Side-chain changes in a nanobody directed at an HPr-rel-A system PqqD family protein

The target was an HPr-rel-A system PqqD family protein from Burkholderiales.

Target sequence: MAHWQLNELAVLHWRQWQDEWVIFDESSGQTLVADALMAASLMALEEGALSLTELEAQVRDDLQWPASEMLAPRIVTGLEFLSGLGLVRAENP

Starting nanobody, numbered sequentially along the chain: QVQLVESGGGLVQAGGSLRLSCAASGFTSGILNMAWYRQAPGKEREWVAAIASGSGITRYADSVKGRFTISRDNAKNTVYLQMNSLKPEDTAVYYCNVKSVVSRRRSAAYWGQGTQVTVSA

Predicted starting complex, target first:
């Protein structure tokens, strides 16, 4: 079962701009714009590595996403984008 | 200092409409999600609708889909609930809820005091 985690060197700085977040990573010098889904995902991973199931549960709580509505594919899409930037990675135990 | 102020409640006949507002102020770390809940006498508080920051994705409880519309004015940090085709079972105190980022990268829930909606037959 894969666990997702931030790049171990990541140091994220957050600033809300209008209805989104501008996130700067000190380690890579990257800046990204995140919606609430991506922001909630990154916030959850700042506390430590999580399985997709654990991450989904936390994001559902943060966004009050009803259990009857699919969320995991949206989270995976965001994680794959962040992985392409080198900000997160999946790690098998 | 965080404040959530609901307004727009009242008495309306079945089939009528009301528009609820919730003005949010004092949120410095950013709002993740704004939502409406309701609680009828003798029942548990239930989620009604929510709107996420950024994408603006909306979600609705099955009991209100097609009748209620949630929207947000980001410039004012105000969320609205347009309630159409109201039924007596919609009678409840409606609560605004905000999930906001707080320090140390955690979210917290904030609640308004509620506004009464009464739908007469």
């Amino acid at each position: 079962m894969a666990h997702w985690q931030l790049n171990e060197l990541a140091v994220l700085h957050w600033r809300q701009w209008q209805d989104e977040w501008v996130i700067f990573d000190e380690s890579s010098g990257q800046t990204l714009v995140a919606d609430a889904l991506m922001a909630a995902s990154l916030m959850a991973l700042e506390e430590g590595a999580l399985s997709l199931t654990e991450l989904e549960a936390q994001v559902r709580d943060d966004l009050q996403w009803p259990a009857s509505e699919m969320l995991a594919p949206r989270i995976v899409t965001g994680l794959e984008f962040l992985s392409g930037l080198g900000l997160v990675r999946a790690e098998n135990p | 200092q965080v404040q959530l102020v609901e307004s727009g409640g009242g008495l309306v006949q079945a089939g009528g409409s009301l528009r609820l507002s919730c003005a949010a102020s004092g949120f410095t770390s950013g709002i993740l999600n704004m939502a409406w809940y309701r609680q009828a006498p003798g029942k548990e508080r239930e989620w009604v609708a929510a709107i996420a920051s950024g994408s603006g994705i909306t979600r609705y409880a099955d009991s209100v889909k097609g009748r209620f519309t949630i929207s947000r004015d980001n410039a004012k940090n105000t969320v609205y609930l347009q309630m159409n085709s109201l039924k007596p079972e919609d009678t409840a105190v409606y609560y605004c809820n905000v999930k906001s980022v707080v320090s140390r990268r955690r979210s917290a829930a904030y609640w308004g005091q509620g506004t009464q909606v009464t739908v007469s037959a």

All structures and changes in binding reported here were predicted, not measured.

1. Changing R to K at position 105 was predicted to compromise binding. In CDR3 of the starting design, R105 lay against target E46, whereas the mutant could not be placed reliably on the target. Lysine kept the charge, so the reach or flat guanidinium group of arginine may have mattered. R105 was retained.

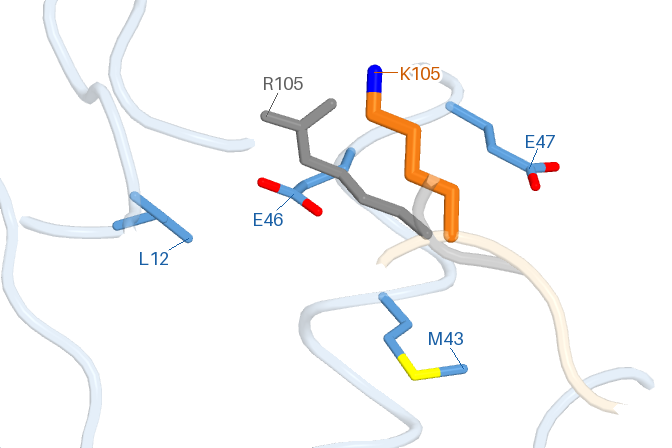
R to K at position 105 beside target L12, M43, E46 and E47, with the old side chain gray, the new one orange and target residues blue. The close-ups each come from a single predicted structure, whose polar contacts are dashed; the discussion ignores those that don't recur across predictions.

2. The mutant with K to R at position 99 and A to S at position 109 was far superior to the running best in predicted binding. K99 had formed a salt bridge with target D61; R99 bridged both D61 and D62 and kept the hydrogen bond to the D61 backbone. S109, also in CDR3, grazed target Q64, where alanine had made no steady contact. Arginine plausibly suited the paired acids, although neither change was tested alone. Both were carried forward.

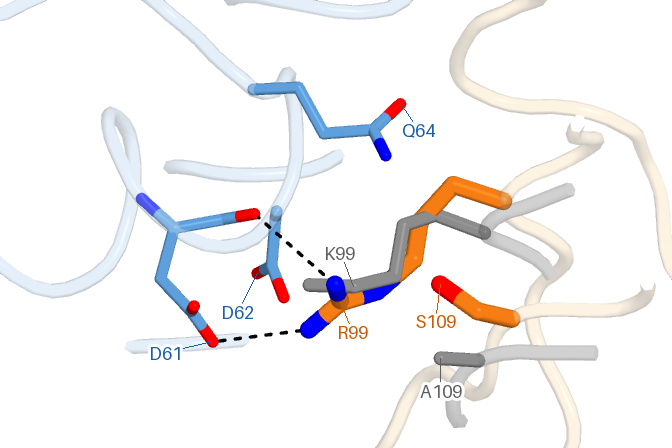
K to R at position 99 and A to S at position 109, with target D61, D62 and Q64.

3. A to F at position 52, with S to T at position 107, was classed as affinity-reducing in the prediction. In CDR2, A52 had only brushed target A36, while F52 rested on target W65. In CDR3, T107 touched target D62 but lacked serine's hydrogen bond. Binder N33 and Y37 also lost their hydrogen bonds to target Q64, suggesting that the added bulk disturbed neighbouring contacts. Neither change was kept.

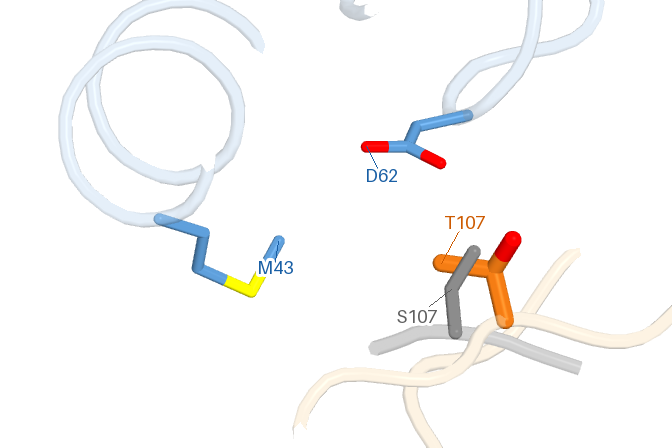
S to T at position 107, with target M43 and D62.

4. S to L at position 55, with R to K at position 104, was predicted to reduce affinity relative to the running best. L55 in CDR2 pressed more closely on target D35, a poor partner for a hydrocarbon side chain. In CDR3, K104 gave up arginine's salt bridge to target E46 and only skimmed target L12 and M43, while binder V101 left target W21. Either change could have been responsible, and both were discarded.

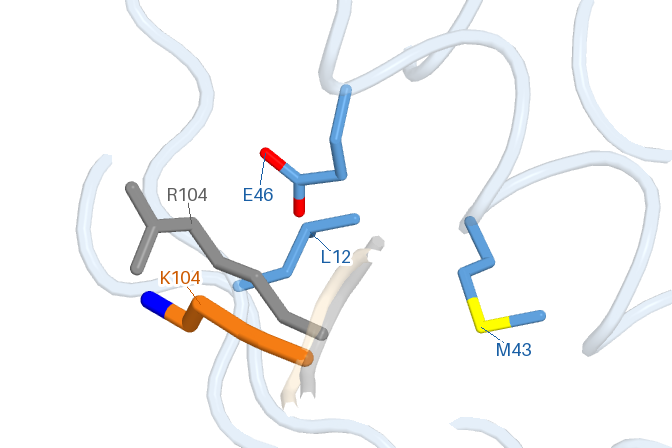
R to K at position 104, with target L12, M43 and E46.

5. For S to K at position 29, the predicted outcome was a gain of affinity. S29 in CDR1 had lightly touched target Q16 and W21, whereas K29 hydrogen-bonded to W21 through its own backbone. The lysine side chain found no specific partner, so the benefit may have come from loop positioning or general attraction to an acidic target. K29 joined the running best.

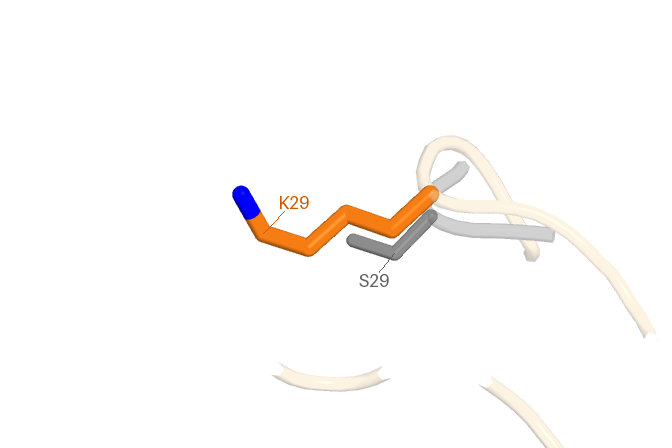
S to K at position 29, with no target residue near enough to be drawn.

6. S to T at position 107, made alone, was expected to weaken binding. Threonine preserved the hydrogen bond to target D62 and added packing against it, so the contacts did not explain the loss. Its branched side chain may have fitted the loop less comfortably, and serine stayed.

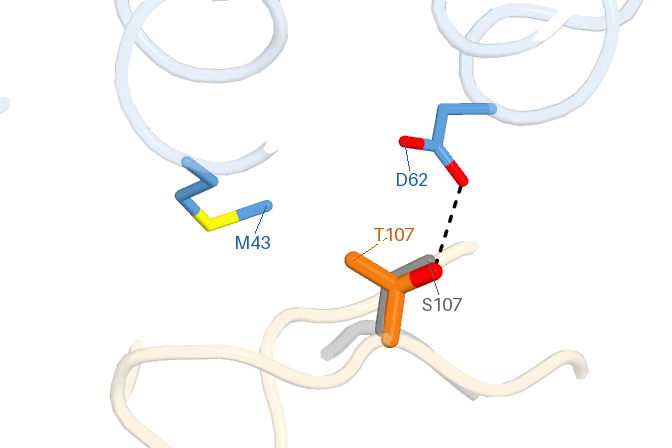
S to T at position 107 beside target M43 and D62.

7. The mutant with I to Y at position 57 proved far inferior to the running best in modelled binding. Like isoleucine, Y57 lay against target W65 and R74, and it added a hydrogen bond to R74. Elsewhere in the binder, the contacts with target D19 were rearranged: N74 lost its hydrogen bond, S53 traded packing for one, and R72 gained a salt bridge. The large ring may have displaced CDR2, and it was rejected.

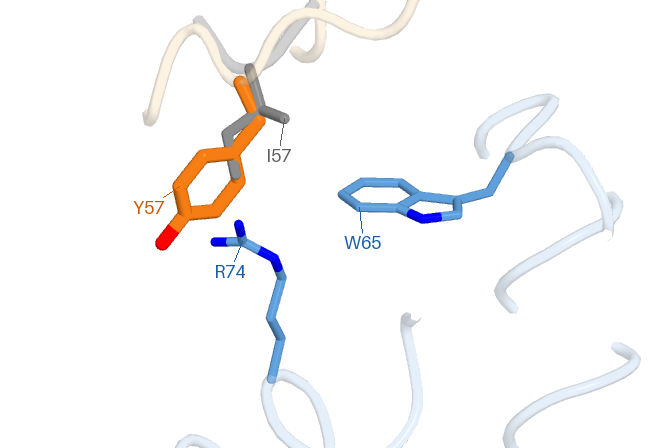
I to Y at position 57, with target W65 and R74.

8. G to S at position 30 was computed to be strongly affinity-reducing. G30 in CDR1 had made only glancing contact with target Q16 and W21, yet the mutant yielded no dependable bound structure. Glycine may have allowed a backbone turn or close approach that serine could not, and it was retained.

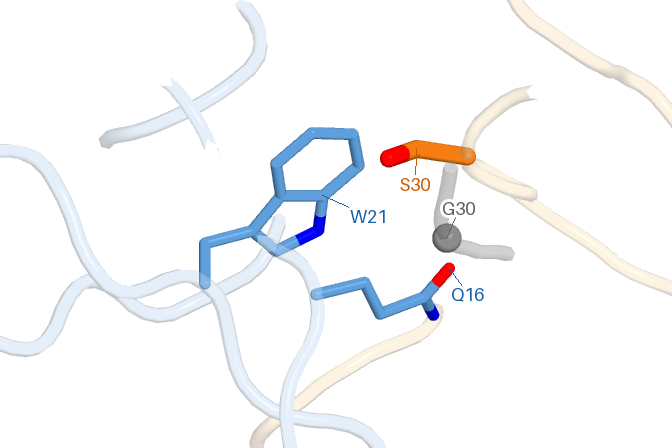
G to S at position 30, with target Q16 and W21.

9. I to L at position 57, with S to T at position 107, was predicted to reduce affinity sharply. L57 still lay on target W65 and R74, and T107 still hydrogen-bonded to target D62. However, binder K29 lost its bond to target W21, binder I31 gained one to target Q16, and binder S53 left target D19. The drop exceeded that for T107 alone, suggesting that leucine did not help in this combination. The pair was dropped.

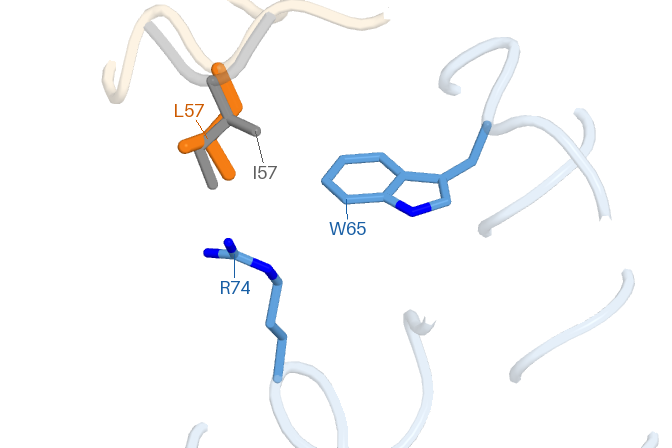
I to L at position 57, with target W65 and R74.

10. For S to P at position 53, the predicted outcome was a large loss of affinity. S53 in CDR2 had formed a backbone-to-backbone hydrogen bond with target A36. Proline, which has no amide hydrogen and restricts the backbone, still touched target D19 but lost that bond. Binder G54 also lost one bond to D19, and binder L32 left A36, consistent with a distorted loop. Serine was kept.

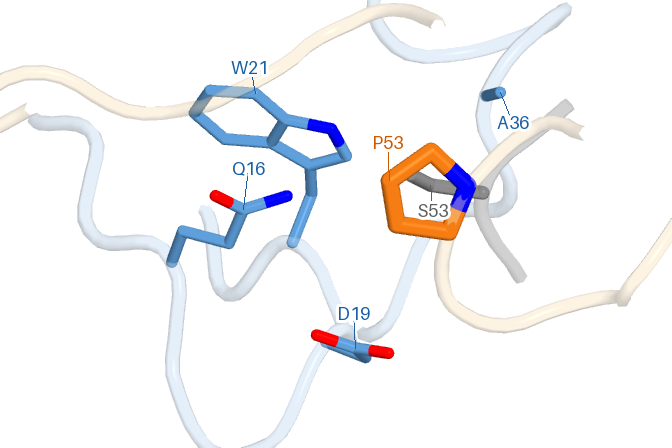
S to P at position 53, with target Q16, D19, W21 and A36.

11. Changing F to Y at position 27 was expected to compromise binding severely. F27 in CDR1 had no steady target contact, and Y27 merely grazed target Q16, so the contacts offered little explanation. Phenylalanine here often supports the loop from within, a role that an added hydroxyl could have upset. The change was not adopted.

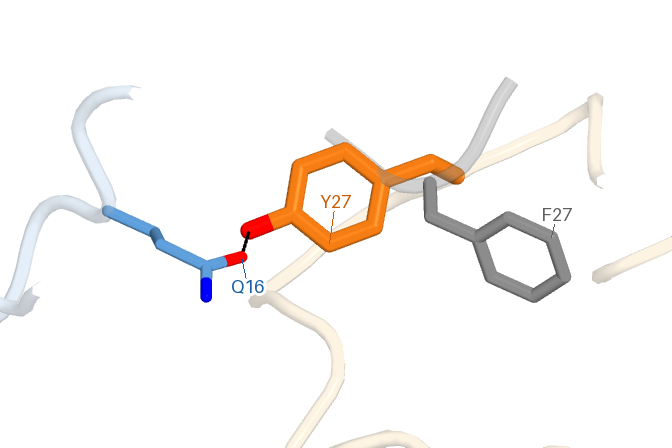
F to Y at position 27, with target Q16.

12. The mutant with I to L at position 57 and N to H at position 97 surpassed the running best in predicted binding. L57 maintained the contacts with target W65 and R74. H97 in CDR3 kept asparagine's hydrogen bond to target Q64 and also packed against it. In the binder framework, W47 gained contact with Q64 as Y37 lost its hydrogen bond there. Closer enclosure of Q64 was a plausible cause, especially given mutant 9, but H97 was not tested alone. Both changes were carried forward.

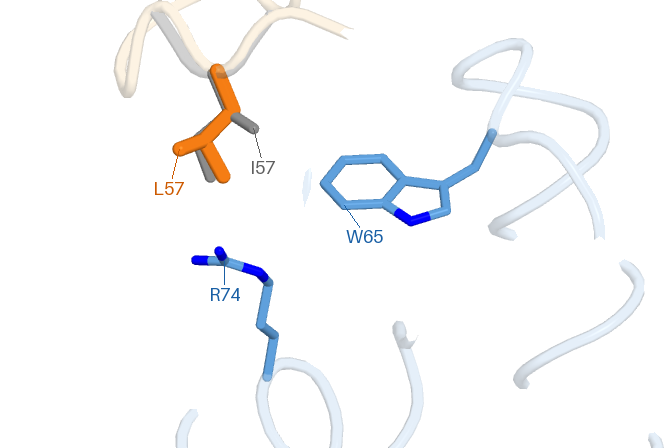
I to L at position 57 beside target W65 and R74.

13. L to R at position 32, with R to K at position 59, was computed to be strongly affinity-reducing. L32 in CDR1 had nestled among target W21, A36, M43 and D62. R59 in CDR2 had lain along target W65 and P66, hydrogen-bonding to the target L63 backbone. No trustworthy complex emerged for the mutant. A charge in a largely nonpolar pocket and a shorter side chain at 59 could each have done harm, and neither was kept.

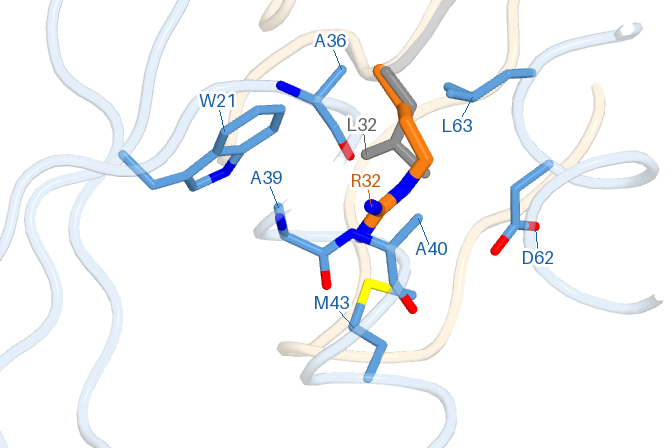
L to R at position 32, laid onto the earlier design's pose, with target W21, A36, M43, D62 and L63.

14. A to Y at position 35 was predicted to reduce affinity greatly. Binder A35, at the end of CDR1, had been in slight contact with target Q64, and the mutant's binding mode could not be established. Tyrosine probably crowded the space that received Q64, so alanine remained.

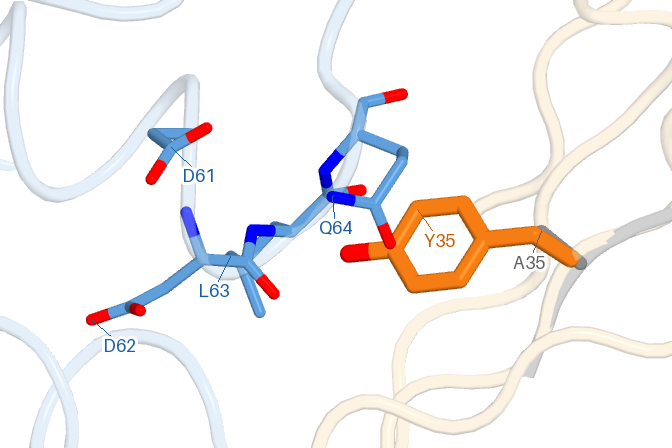
A to Y at position 35, laid onto the earlier design's pose, with target D61, D62, L63 and Q64.

15. For L to F at position 32, the predicted outcome was a large loss of affinity. F32 retained all of leucine's partners and reached target A40 and L63 as well. However, binder N33 and Y37 lost interactions with target Q64, and binder K29 lost its bond to target W21. The ring appeared to overfill the pocket at its neighbours' expense, and leucine was retained.

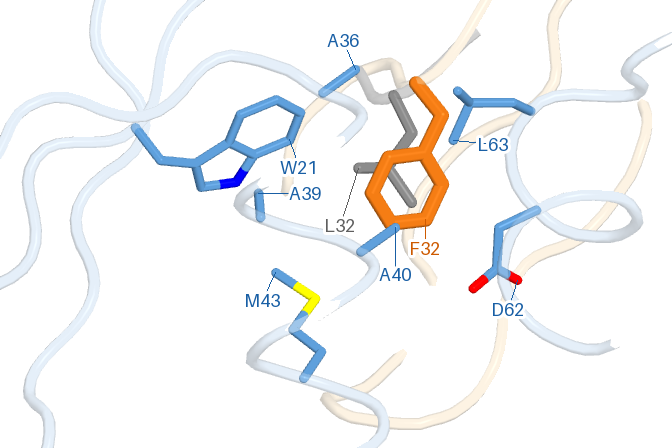
L to F at position 32, with target W21, A36, A40, M43, D62 and L63.

16. K to F at position 29, with N to A at position 33, was expected to weaken binding greatly. F29 only skimmed target Q16 and W21, losing the backbone bond. A33 still touched target L63 but could not replace asparagine's hydrogen bonds to the L63 backbone and Q64. Binder L32 also withdrew from target A36 and M43. The two CDR1 changes were not separated, and both were discarded.

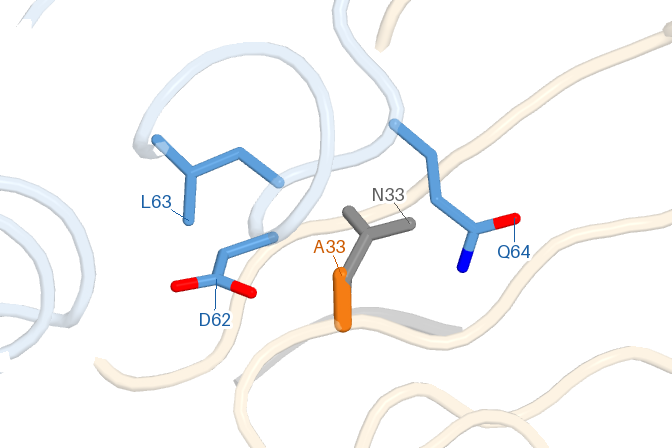
N to A at position 33, with target D62, L63 and Q64.

The best design overall was mutant 12, which carried K29, L57, H97, R99 and S109. It had a confidently modelled interface and was predicted to bind far better than the starting nanobody.

Final sequence: QVQLVESGGGLVQAGGSLRLSCAASGFTKGILNMAWYRQAPGKEREWVAAIASGSGLTRYADSVKGRFTISRDNAKNTVYLQMNSLKPEDTAVYYCHVRSVVSRRRSASYWGQGTQVTVSA

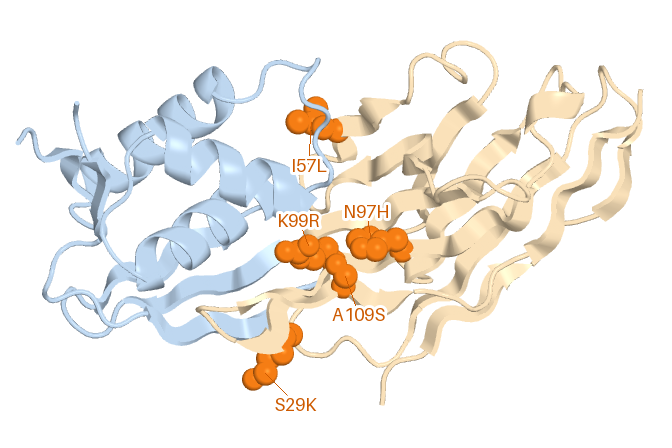
The final complex, with the target pale blue, the binder pale orange and the side chains that differ from the start as orange spheres.

The predictions favored a binder that met the target's acidic patches with arginine: position 99 against D61 and D62, and positions 104 and 105 against E46. They favored medium-sized aliphatic side chains on nonpolar surfaces, with L32 and V101 against target W21 and M43, and leucine or isoleucine at 57 against target W65 and R74. Target L63 and Q64 were best served by hydrogen bonds from binder N33, R59 and H97, with Y37 and W47 packed around Q64 and a small residue at 35. Binder S53 and G54 supplied backbone bonds to target A36 and D19, and S107 a compact hydroxyl for target D62, while CDR1 fared best with F27, K29 and G30.

The predictions argued against aromatic bulk at binder positions 32, 35 and 57, proline at 53, threonine at 107, and assuming that lysine could stand in for arginine. Added contacts often accompanied weaker predicted binding, so close fit appeared to matter more than their number.